The target is the ion channel protein Tsx from Gammaproteobacteria: MRKSLLALSVLATTVAIPAQAENLYTWGNMNINYLDWSNSSNDGGKDDFAYLEFEGGAGFDWGELYGFLDLEGQKDSMAASSKGSIAYKTGLGELRLYGQTYSTENLGWHVRNTVAGVSYNFSGEQWFFNPFIGAHYTNTNGFSDMNGGMAGWVTGYNFNLGEQSFSISNWNEMEFARDSAYTALSGETDDISFNGAVAFWWNATKHITTGIQYRYADNKLGQGDLDDAIIYTLKYNF

The starting design is a 73-residue minibinder: SPPHMTQAEEQEAARQALLTAGSYEDFLDRLEAAFNRRRESLEDAGESPEDAADNALMARIVRALRRYLYGDQ

In silico complex, binder last:
């Protein structure tokens, strides 16, 4: 069982961890990223940037925690994004009560998106697939209300080529039936959005993982258009 | 290793750097220093050249991020 005090510290600042719970596993990393928007996304006003992330998760007898903190620094200001999620095992097969909250904050404004619903774990020796669905709530400057629903998933597949270890991962989120007051405020002009990334990873050593991600967002990130990018990522696994 | 910081102690140092840094640039400086201290600790103990090299790589990459955001120092 690997332990990461930094990842648990990040999770503890976003989600309370029960003191008596049996911990089954922990993992954590920090990663450094460069996000290179497509030419059409640059033309639409998206600027390329680098960011630092601390990411981790933990499994317990009662369920799972996951979280990250992104530091999207600029010289004279910082934007930060964070996510925390909790999956509480119901005892009905692999069904969980599921919650997540994602926030981003910069100079003078913020947005927080919170989901409460259910998730399920499908997994095998080398793969997992965790779909979820729930009610969606948005808090931002000028809007704090229910904001439709969200459905999505996180999935991964691990494989070896000889002695080399690789992974493919994907996350997707679809927001639907979004409130028209929110879409007017945000500039995201439709009640449906699609948001995610697919990534290929090489686990070069015990500590170093590197990879490339294809990041995509439609009617999300403050615009009604499709935006997409390549992210170059280097992780240091604790 | 006993004469230098353990992995858990180095993870805690990184967490404290995040919580106590006066600016993001200061945090990045402290983070680079933490990776270099881990590298030096491993080298001094004669342990894991691969782990030492990995920490050296991370220190260079954190420095590169700092340069990207704030310019050369």
């Amino acid at each position: 069982m690997r332990k990461s005090l930094l990842a648990l510290s990040v999770l503890a600042t976003t989600v309370a961890i029960p003191a008596q719970a049996e911990n089954l596993y922990t993992w954590g990393n920090m990663n450094i990223n460069y996000l290179d928007w497509s030419n059409s996304s640059n033309d639409g006003g998206k600027d390329d940037f680098a960011y630092l992330e601390f990411e981790g998760g933990a499994g317990f007898d009662w369920g799972e925690l996951y979280g990250f903190l992104d530091l999207e620094g600029q010289k004279d200001s910082m934007a930060a994004s964070s996510k925390g999620s909790i999956a509480y095992k119901t005892g009905l097969g692999e069904l969980r009560l599921y919650g997540q909250t994602y926030s981003t904050e910069n100079l003078g404004w913020h947005v927080r998106n919170t989901v409460a619903g259910v998730s399920y774990n499908f997994s095998g020796e080398q793969w997992f697939f965790n779909p979820f669905i729930g009610a969606h709530y948005t808090n931002t400057n000028g809007f704090s209300d229910m904001n439709g629903g969200m459905a999505g998933w996180v999935t991964g597949y691990n494989f070896n080529l000889g002695e080399q270890s690789f992974s493919i991962s994907n996350w997707n989120e679809m927001e639907f039936a979004r409130d028209s007051a929110y879409t007017a405020l945000s500039g995201e002009t439709d009640d449906i959005s699609f948001n995610g990334a697919v990534a290929f990873w090489w686990n070069a050593t015990k500590h170093i993982t590197t990879g490339i991600q294809y990041r995509y967002a439609d009617n999300k990130l403050g615009q009604g258009d499709l935006d997409d990018a390549i992210i170059y990522t280097l992780k240091y696994n604790f | 290793s006993p004469p230098h910081m353990t992995q858990a102690e180095e993870q805690e140092a990184a967490r404290q750097a995040l919580l106590t840094a006066g600016s993001y640039e200061d945090f990045l400086d402290r983070l680079e220093a933490a990776f270099n201290r881990r590298r030096e600790s491993l080298e001094d103990a004669g342990e894991s050249p691969e782990d030492a090299a990995d920490n050296a790589l991370m220190a260079r990459i954190v420095r590169a991020l700092r340069r990207y955001l704030y310019g050369d120092q």

The binder's three helices cover a largely hydrophobic face of the target's strands, including Met30, Ile32, Leu52, Phe54, Leu71, Ile208, Leu234 and Tyr236. They also reach the target's Thr205–His207 loop, terminal Phe238 and N-terminal helix. All structures and binding effects are computed predictions, not measurements. Each design is compared with its parent, the best design so far, and all replacements are in the binder.

## Design 1

Tyrosine stands in place of Gln11, alanine in place of Tyr24 and isoleucine in place of Phe35. Gln11 and Tyr24 hydrogen-bond to the target backbone at Leu5 and Leu71, respectively, and Phe35 rests against target Met30 and Tyr236. The variant shows greatly reduced predicted binding and cannot be placed reliably. Losing the Tyr24 side chain may contribute, but the replacements cannot be separated.

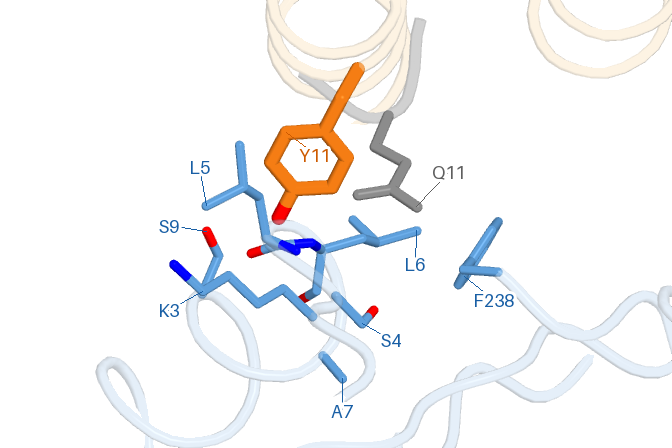
Tyrosine (orange) in place of Gln11 (gray), with target residues including Leu5 and Phe238 (blue). Each close-up shows one of several predicted models, with close polar atoms joined by dashes; the text goes by what most predictions agree on, which may be fewer bonds.

## Design 2

Threonine in place of Phe35 accompanies isoleucine in place of Asp54, which hydrogen-bonds to target Thr205 and touches His207 and Ile208. The mutant is predicted to be strongly affinity-reducing. No dependable binding mode emerges, possibly because isoleucine cannot supply that hydrogen bond and threonine offers little hydrophobic surface.

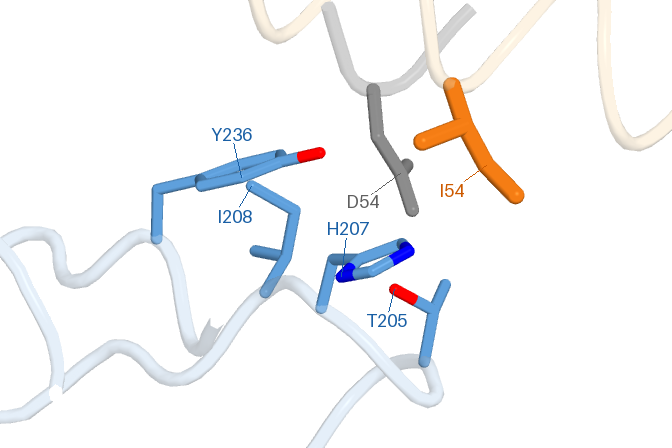
Isoleucine in place of Asp54, with target Thr205, His207 and Ile208.

## Design 3

This design has aspartate in place of Leu31, tryptophan in place of Phe35 and phenylalanine in place of Met58. Leu31 and Phe35 share target Met30, while Met58 meets target Ile208, Leu234 and Tyr236. Carrying these, the binder is severely impaired in modelled binding, and its position is uncertain. A charge and two larger side chains may fit this hydrophobic surface poorly.

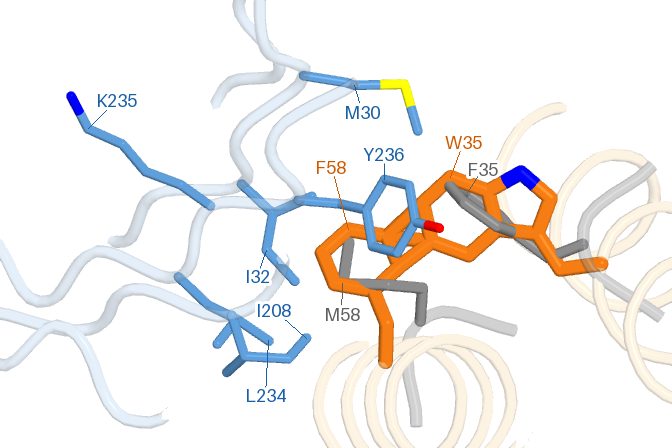
Phenylalanine in place of Met58 and tryptophan in place of Phe35, with target Met30, Leu234 and Tyr236.

## Design 4

Histidine in place of Asp54 and isoleucine in place of Met58 alter two neighbours of target Ile208. The variant shows much weaker predicted binding. Without a reliable complex, contacts cannot explain this, though lost charge or added branching could matter.

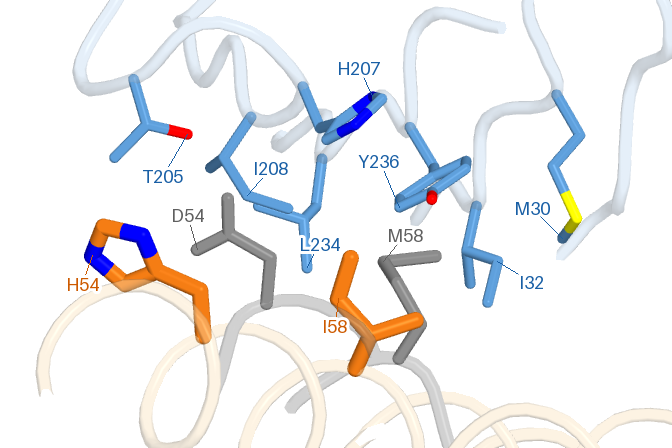
Isoleucine in place of Met58 and histidine in place of Asp54, with target Thr205, Ile208 and Leu234.

## Design 5

Aspartate appears in place of Asn36, which has no stable target contact, and threonine in place of Val62, which grazes target Met30 and Ile32. The prediction classifies the mutant as roughly affinity-neutral, and the parent stays. Asp36 remains free and Thr62 grazes Ile32, suggesting that both are peripheral.

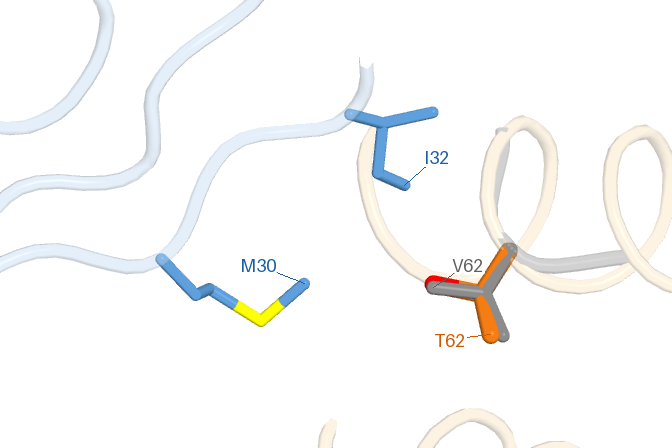
Threonine in place of Val62, with target Met30 and Ile32.

## Design 6

The replacements are tyrosine in place of Phe27, glutamine in place of Leu28 and histidine in place of Asp54. Phe27 lies against target Leu52, Phe54 and Leu71, Leu28 brushes Leu52, and Asp54 bonds to Thr205. With these, the binder is expected to bind far worse, and its placement is unresolved. Added polarity near target Leu52 and the change at position 54 are both plausible causes.

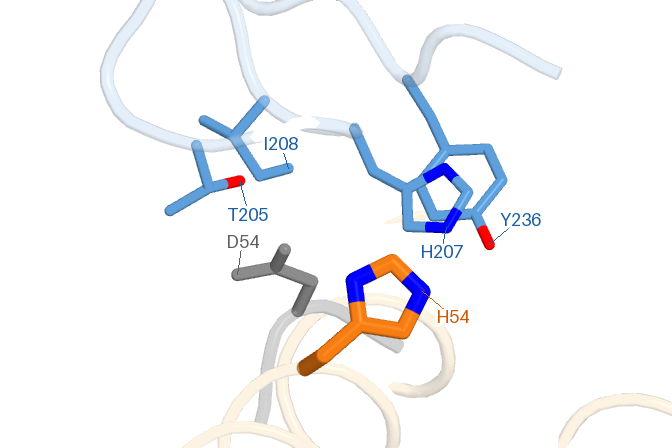
Histidine in place of Asp54, with target Thr205, His207 and Ile208.

## Design 7

Histidine stands in place of binder Leu69, which touches target Gly73. The variant shows essentially unchanged predicted binding and is not kept. His69 retains the contact and adds a hydrogen bond to the Gly73 backbone, perhaps only repaying the cost of shedding water.

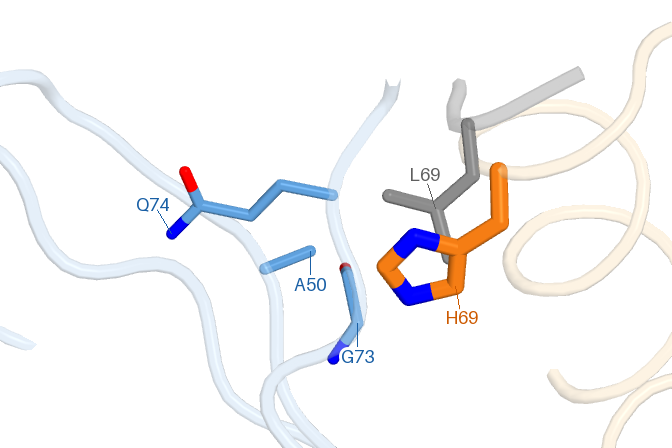
Histidine in place of binder Leu69, with target Ala50, Gly73 and Gln74.

## Design 8

Glutamate in place of Ala8 and tyrosine in place of Val62 alter marginal contacts, the first with target Leu5 and the second with Met30 and Ile32. The mutant is computed to be affinity-reducing. Glu8 makes no lasting contact, whereas Tyr62 meets target Met30 and Leu52, and binder Tyr24 and Leu65 gain packing. These added contacts do not explain the decline.

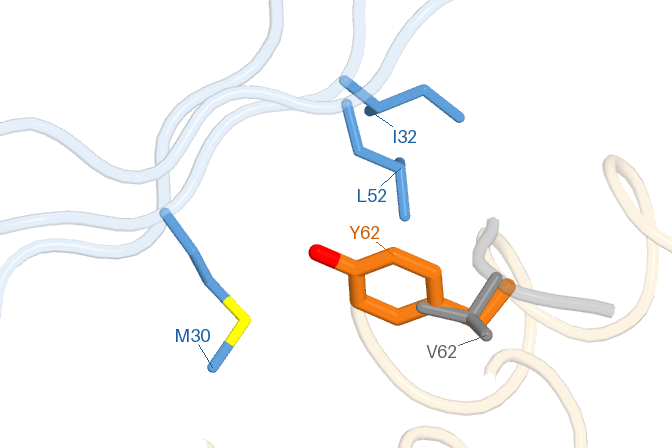
Tyrosine in place of Val62, with target Met30, Ile32 and Leu52.

## Design 9

Glutamate stands in place of Asp51 and alanine in place of Ile61. Asp51 forms a salt bridge with target Lys206 and touches His207, while Ile61 contacts target Ile32 and Leu234. Carrying both, the binder improves in predicted binding and becomes the parent. Glu51 keeps only the His207 contact, and Ala61 scarcely reaches its neighbours. Binder Leu65 now meets target Ile32 and Ala50, so the smaller residue may let the third helix settle differently.

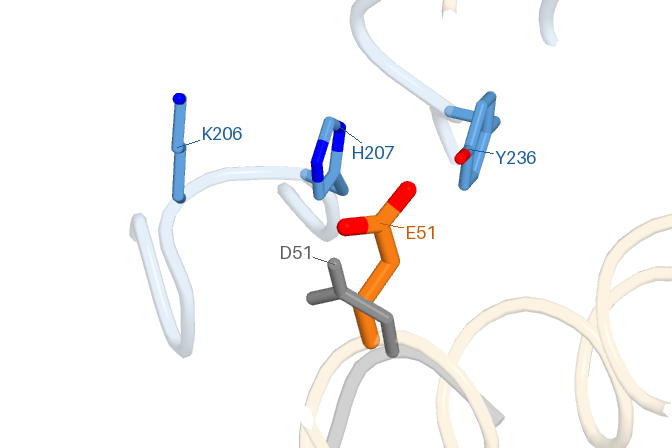
Glutamate in place of Asp51, with target Lys206 and His207.

## Design 10

This design has aspartate in place of Gln7, valine in place of Ala61 and isoleucine in place of Val62. Gln7 touches target Phe238, and the other two skim Ile32. The variant shows about the same modelled binding, so the parent stays. Val61 and Ile62 pack more closely, but the binder shifts and its Asp7, Leu57 and Leu65 lose contacts, possibly cancelling any gain.

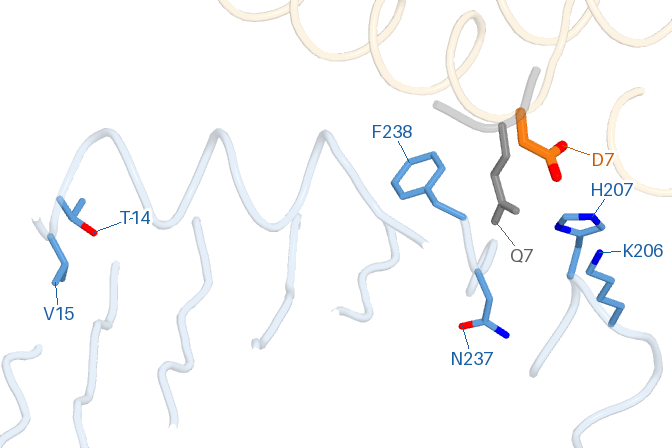
Aspartate in place of Gln7, with target His207 and Phe238.

## Design 11

Histidine appears in place of both Gln7, beside target Phe238, and Asp54, beside target Thr205 and Ile208. The predicted classification is strongly affinity-reducing. His7 gains contacts and His54 still hydrogen-bonds to Thr205, yet binder Glu50, Asn55 and Leu57 lose packing. The larger ring at position 54 may unsettle that stretch of helix.

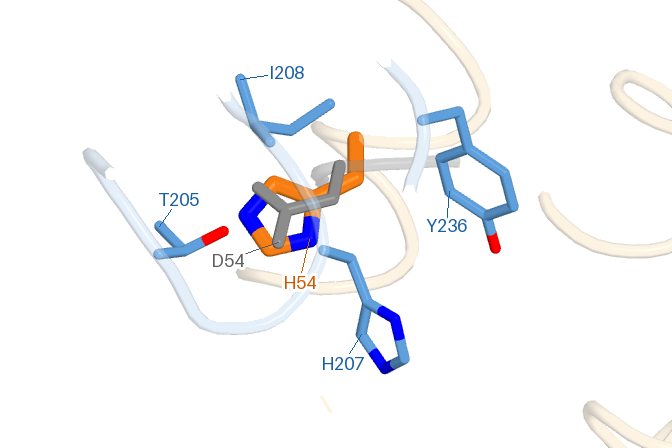
Histidine in place of Asp54, with target Thr205, Ile208 and Tyr236.

## Design 12

Aspartate stands in place of Arg15, which grazes target Val10, and glutamine in place of Glu50, which touches target Thr205. With these, the binder is nearly unchanged in predicted binding, and neither is kept. Asp15 meets target Leu5 and Leu6, Gln50 stays on Thr205, and binder Glu10 loses its hydrogen bond to target Tyr236. Neither original charge appears essential.

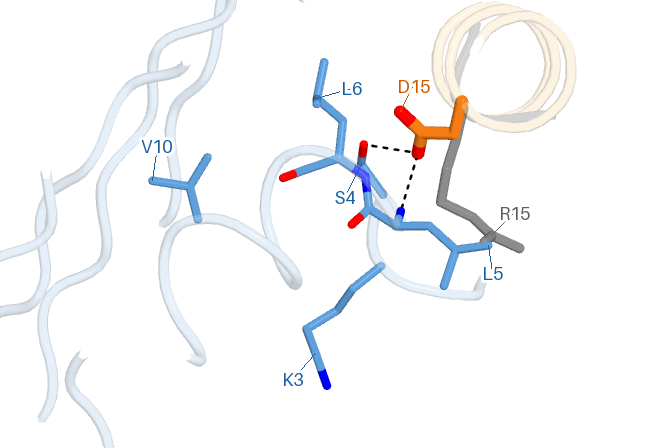
Aspartate in place of Arg15, with target Leu5, Leu6 and Val10.

## Design 13

The sole replacement is leucine in place of Glu10, which lies against target Tyr236 and hydrogen-bonds to it. The variant shows improved predicted binding and becomes the parent. Leu10 contacts both Tyr236 and Phe238, suggesting that covering these rings with a nonpolar side chain is worth more than the hydrogen bond.

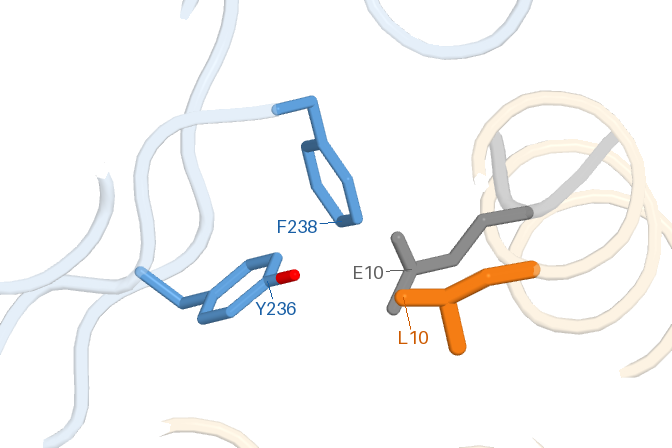
Leucine in place of Glu10, with target Tyr236 and Phe238.

## Design 14

Leucine in place of Phe27 joins valine in place of Phe35 and aspartate in place of Glu51. On the target, Phe27 covers Leu52, Phe54 and Leu71, Phe35 covers Met30 and Tyr236, and Glu51 touches His207. The mutant is predicted to be affinity-enhancing and becomes the parent.

Leu27 retains only target Leu52, Val35 just reaches Met30, and Asp51 restores the Lys206 salt bridge. Binder Gln7, Ala14 and Arg15 gain contacts, while Gln11, Tyr24 and Met58 lose some. The salt bridge or repacking around the smaller side chains could be responsible.

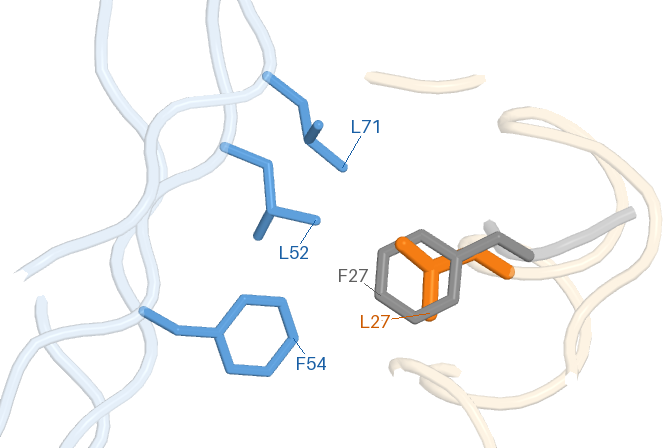
Leucine in place of Phe27, with target Leu52, Phe54 and Leu71.

## Design 15

Arginine stands in place of Val35, which lightly touches target Met30. Carrying it, the binder is greatly impaired in computed binding and has no trustworthy placement. A long, charged side chain probably cannot be accommodated beside this nonpolar patch.

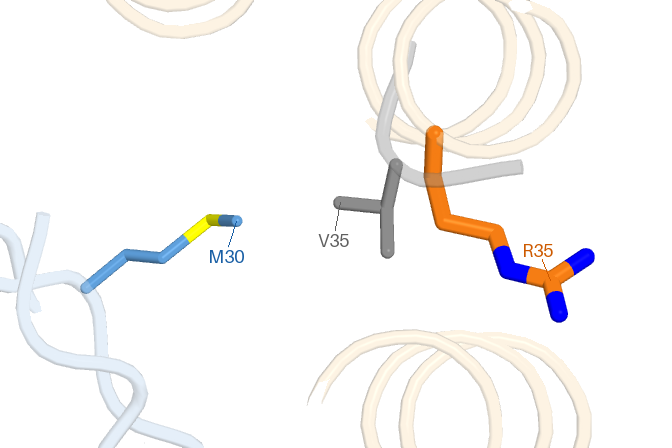
Arginine in place of Val35, with target Met30.

## Design 16

Serine appears in place of Thr6, a loop residue without a stable target contact, and alanine in place of Gln11, which touches target Phe238. The variant shows little change in predicted binding and is not kept. Ser6 stays free and Ala11 still reaches Phe238, suggesting that glutamine is dispensable here, although binder Arg15 and Leu27 lose packing.

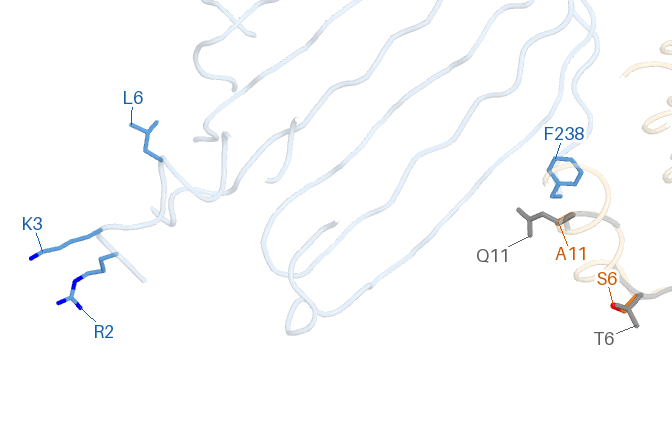
Alanine in place of Gln11 and serine in place of Thr6, with target Lys3, Leu6 and Phe238.

## What the predictions favor

Design 14 is the best overall, with predicted binding far above the start. Its net replacements are Leu10, Leu27, Val35 and Ala61, giving: SPPHMTQAELQEAARQALLTAGSYEDLLDRLEAAVNRRRESLEDAGESPEDAADNALMARAVRALRRYLYGDQ

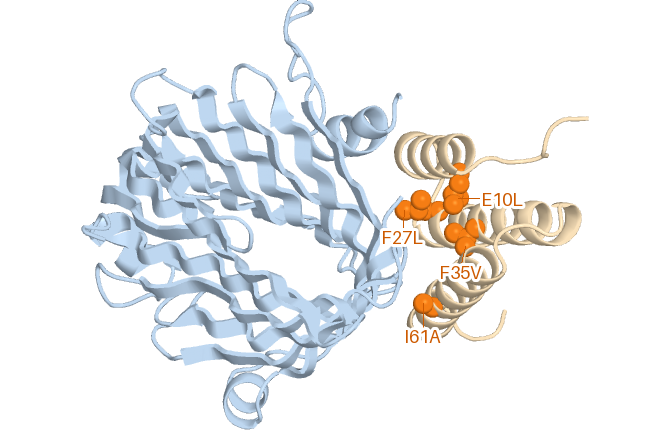
The final complex, with the target pale blue, the binder pale orange and side chains that differ from the start as orange spheres.

The predictions favor a mostly aliphatic surface against the target's strands, supplied by binder Leu18, Leu27, Leu31, Leu57, Met58 and Leu65 and flanked by Tyr24 and Tyr68. Leucine at position 10, against target Tyr236 and Phe238, is the only gain isolated by a single replacement. Small nonpolar residues suffice at binder positions 35 and 61.

Polar contacts complete the interface: binder Tyr24 bonds to the target's Leu71 backbone, binder Asn55 to target Tyr236, and binder Asp54 to target Thr205. Asp54 seems worth keeping, since every design replacing it falls sharply, though always alongside other changes. Either acidic residue at position 51 is compatible with a predicted gain.

The predictions disfavor arginine at position 35 and, less certainly, polar groups at 27, 28 and 31 or replacement of Met58. Extra contacts alone do not ensure better modelled binding.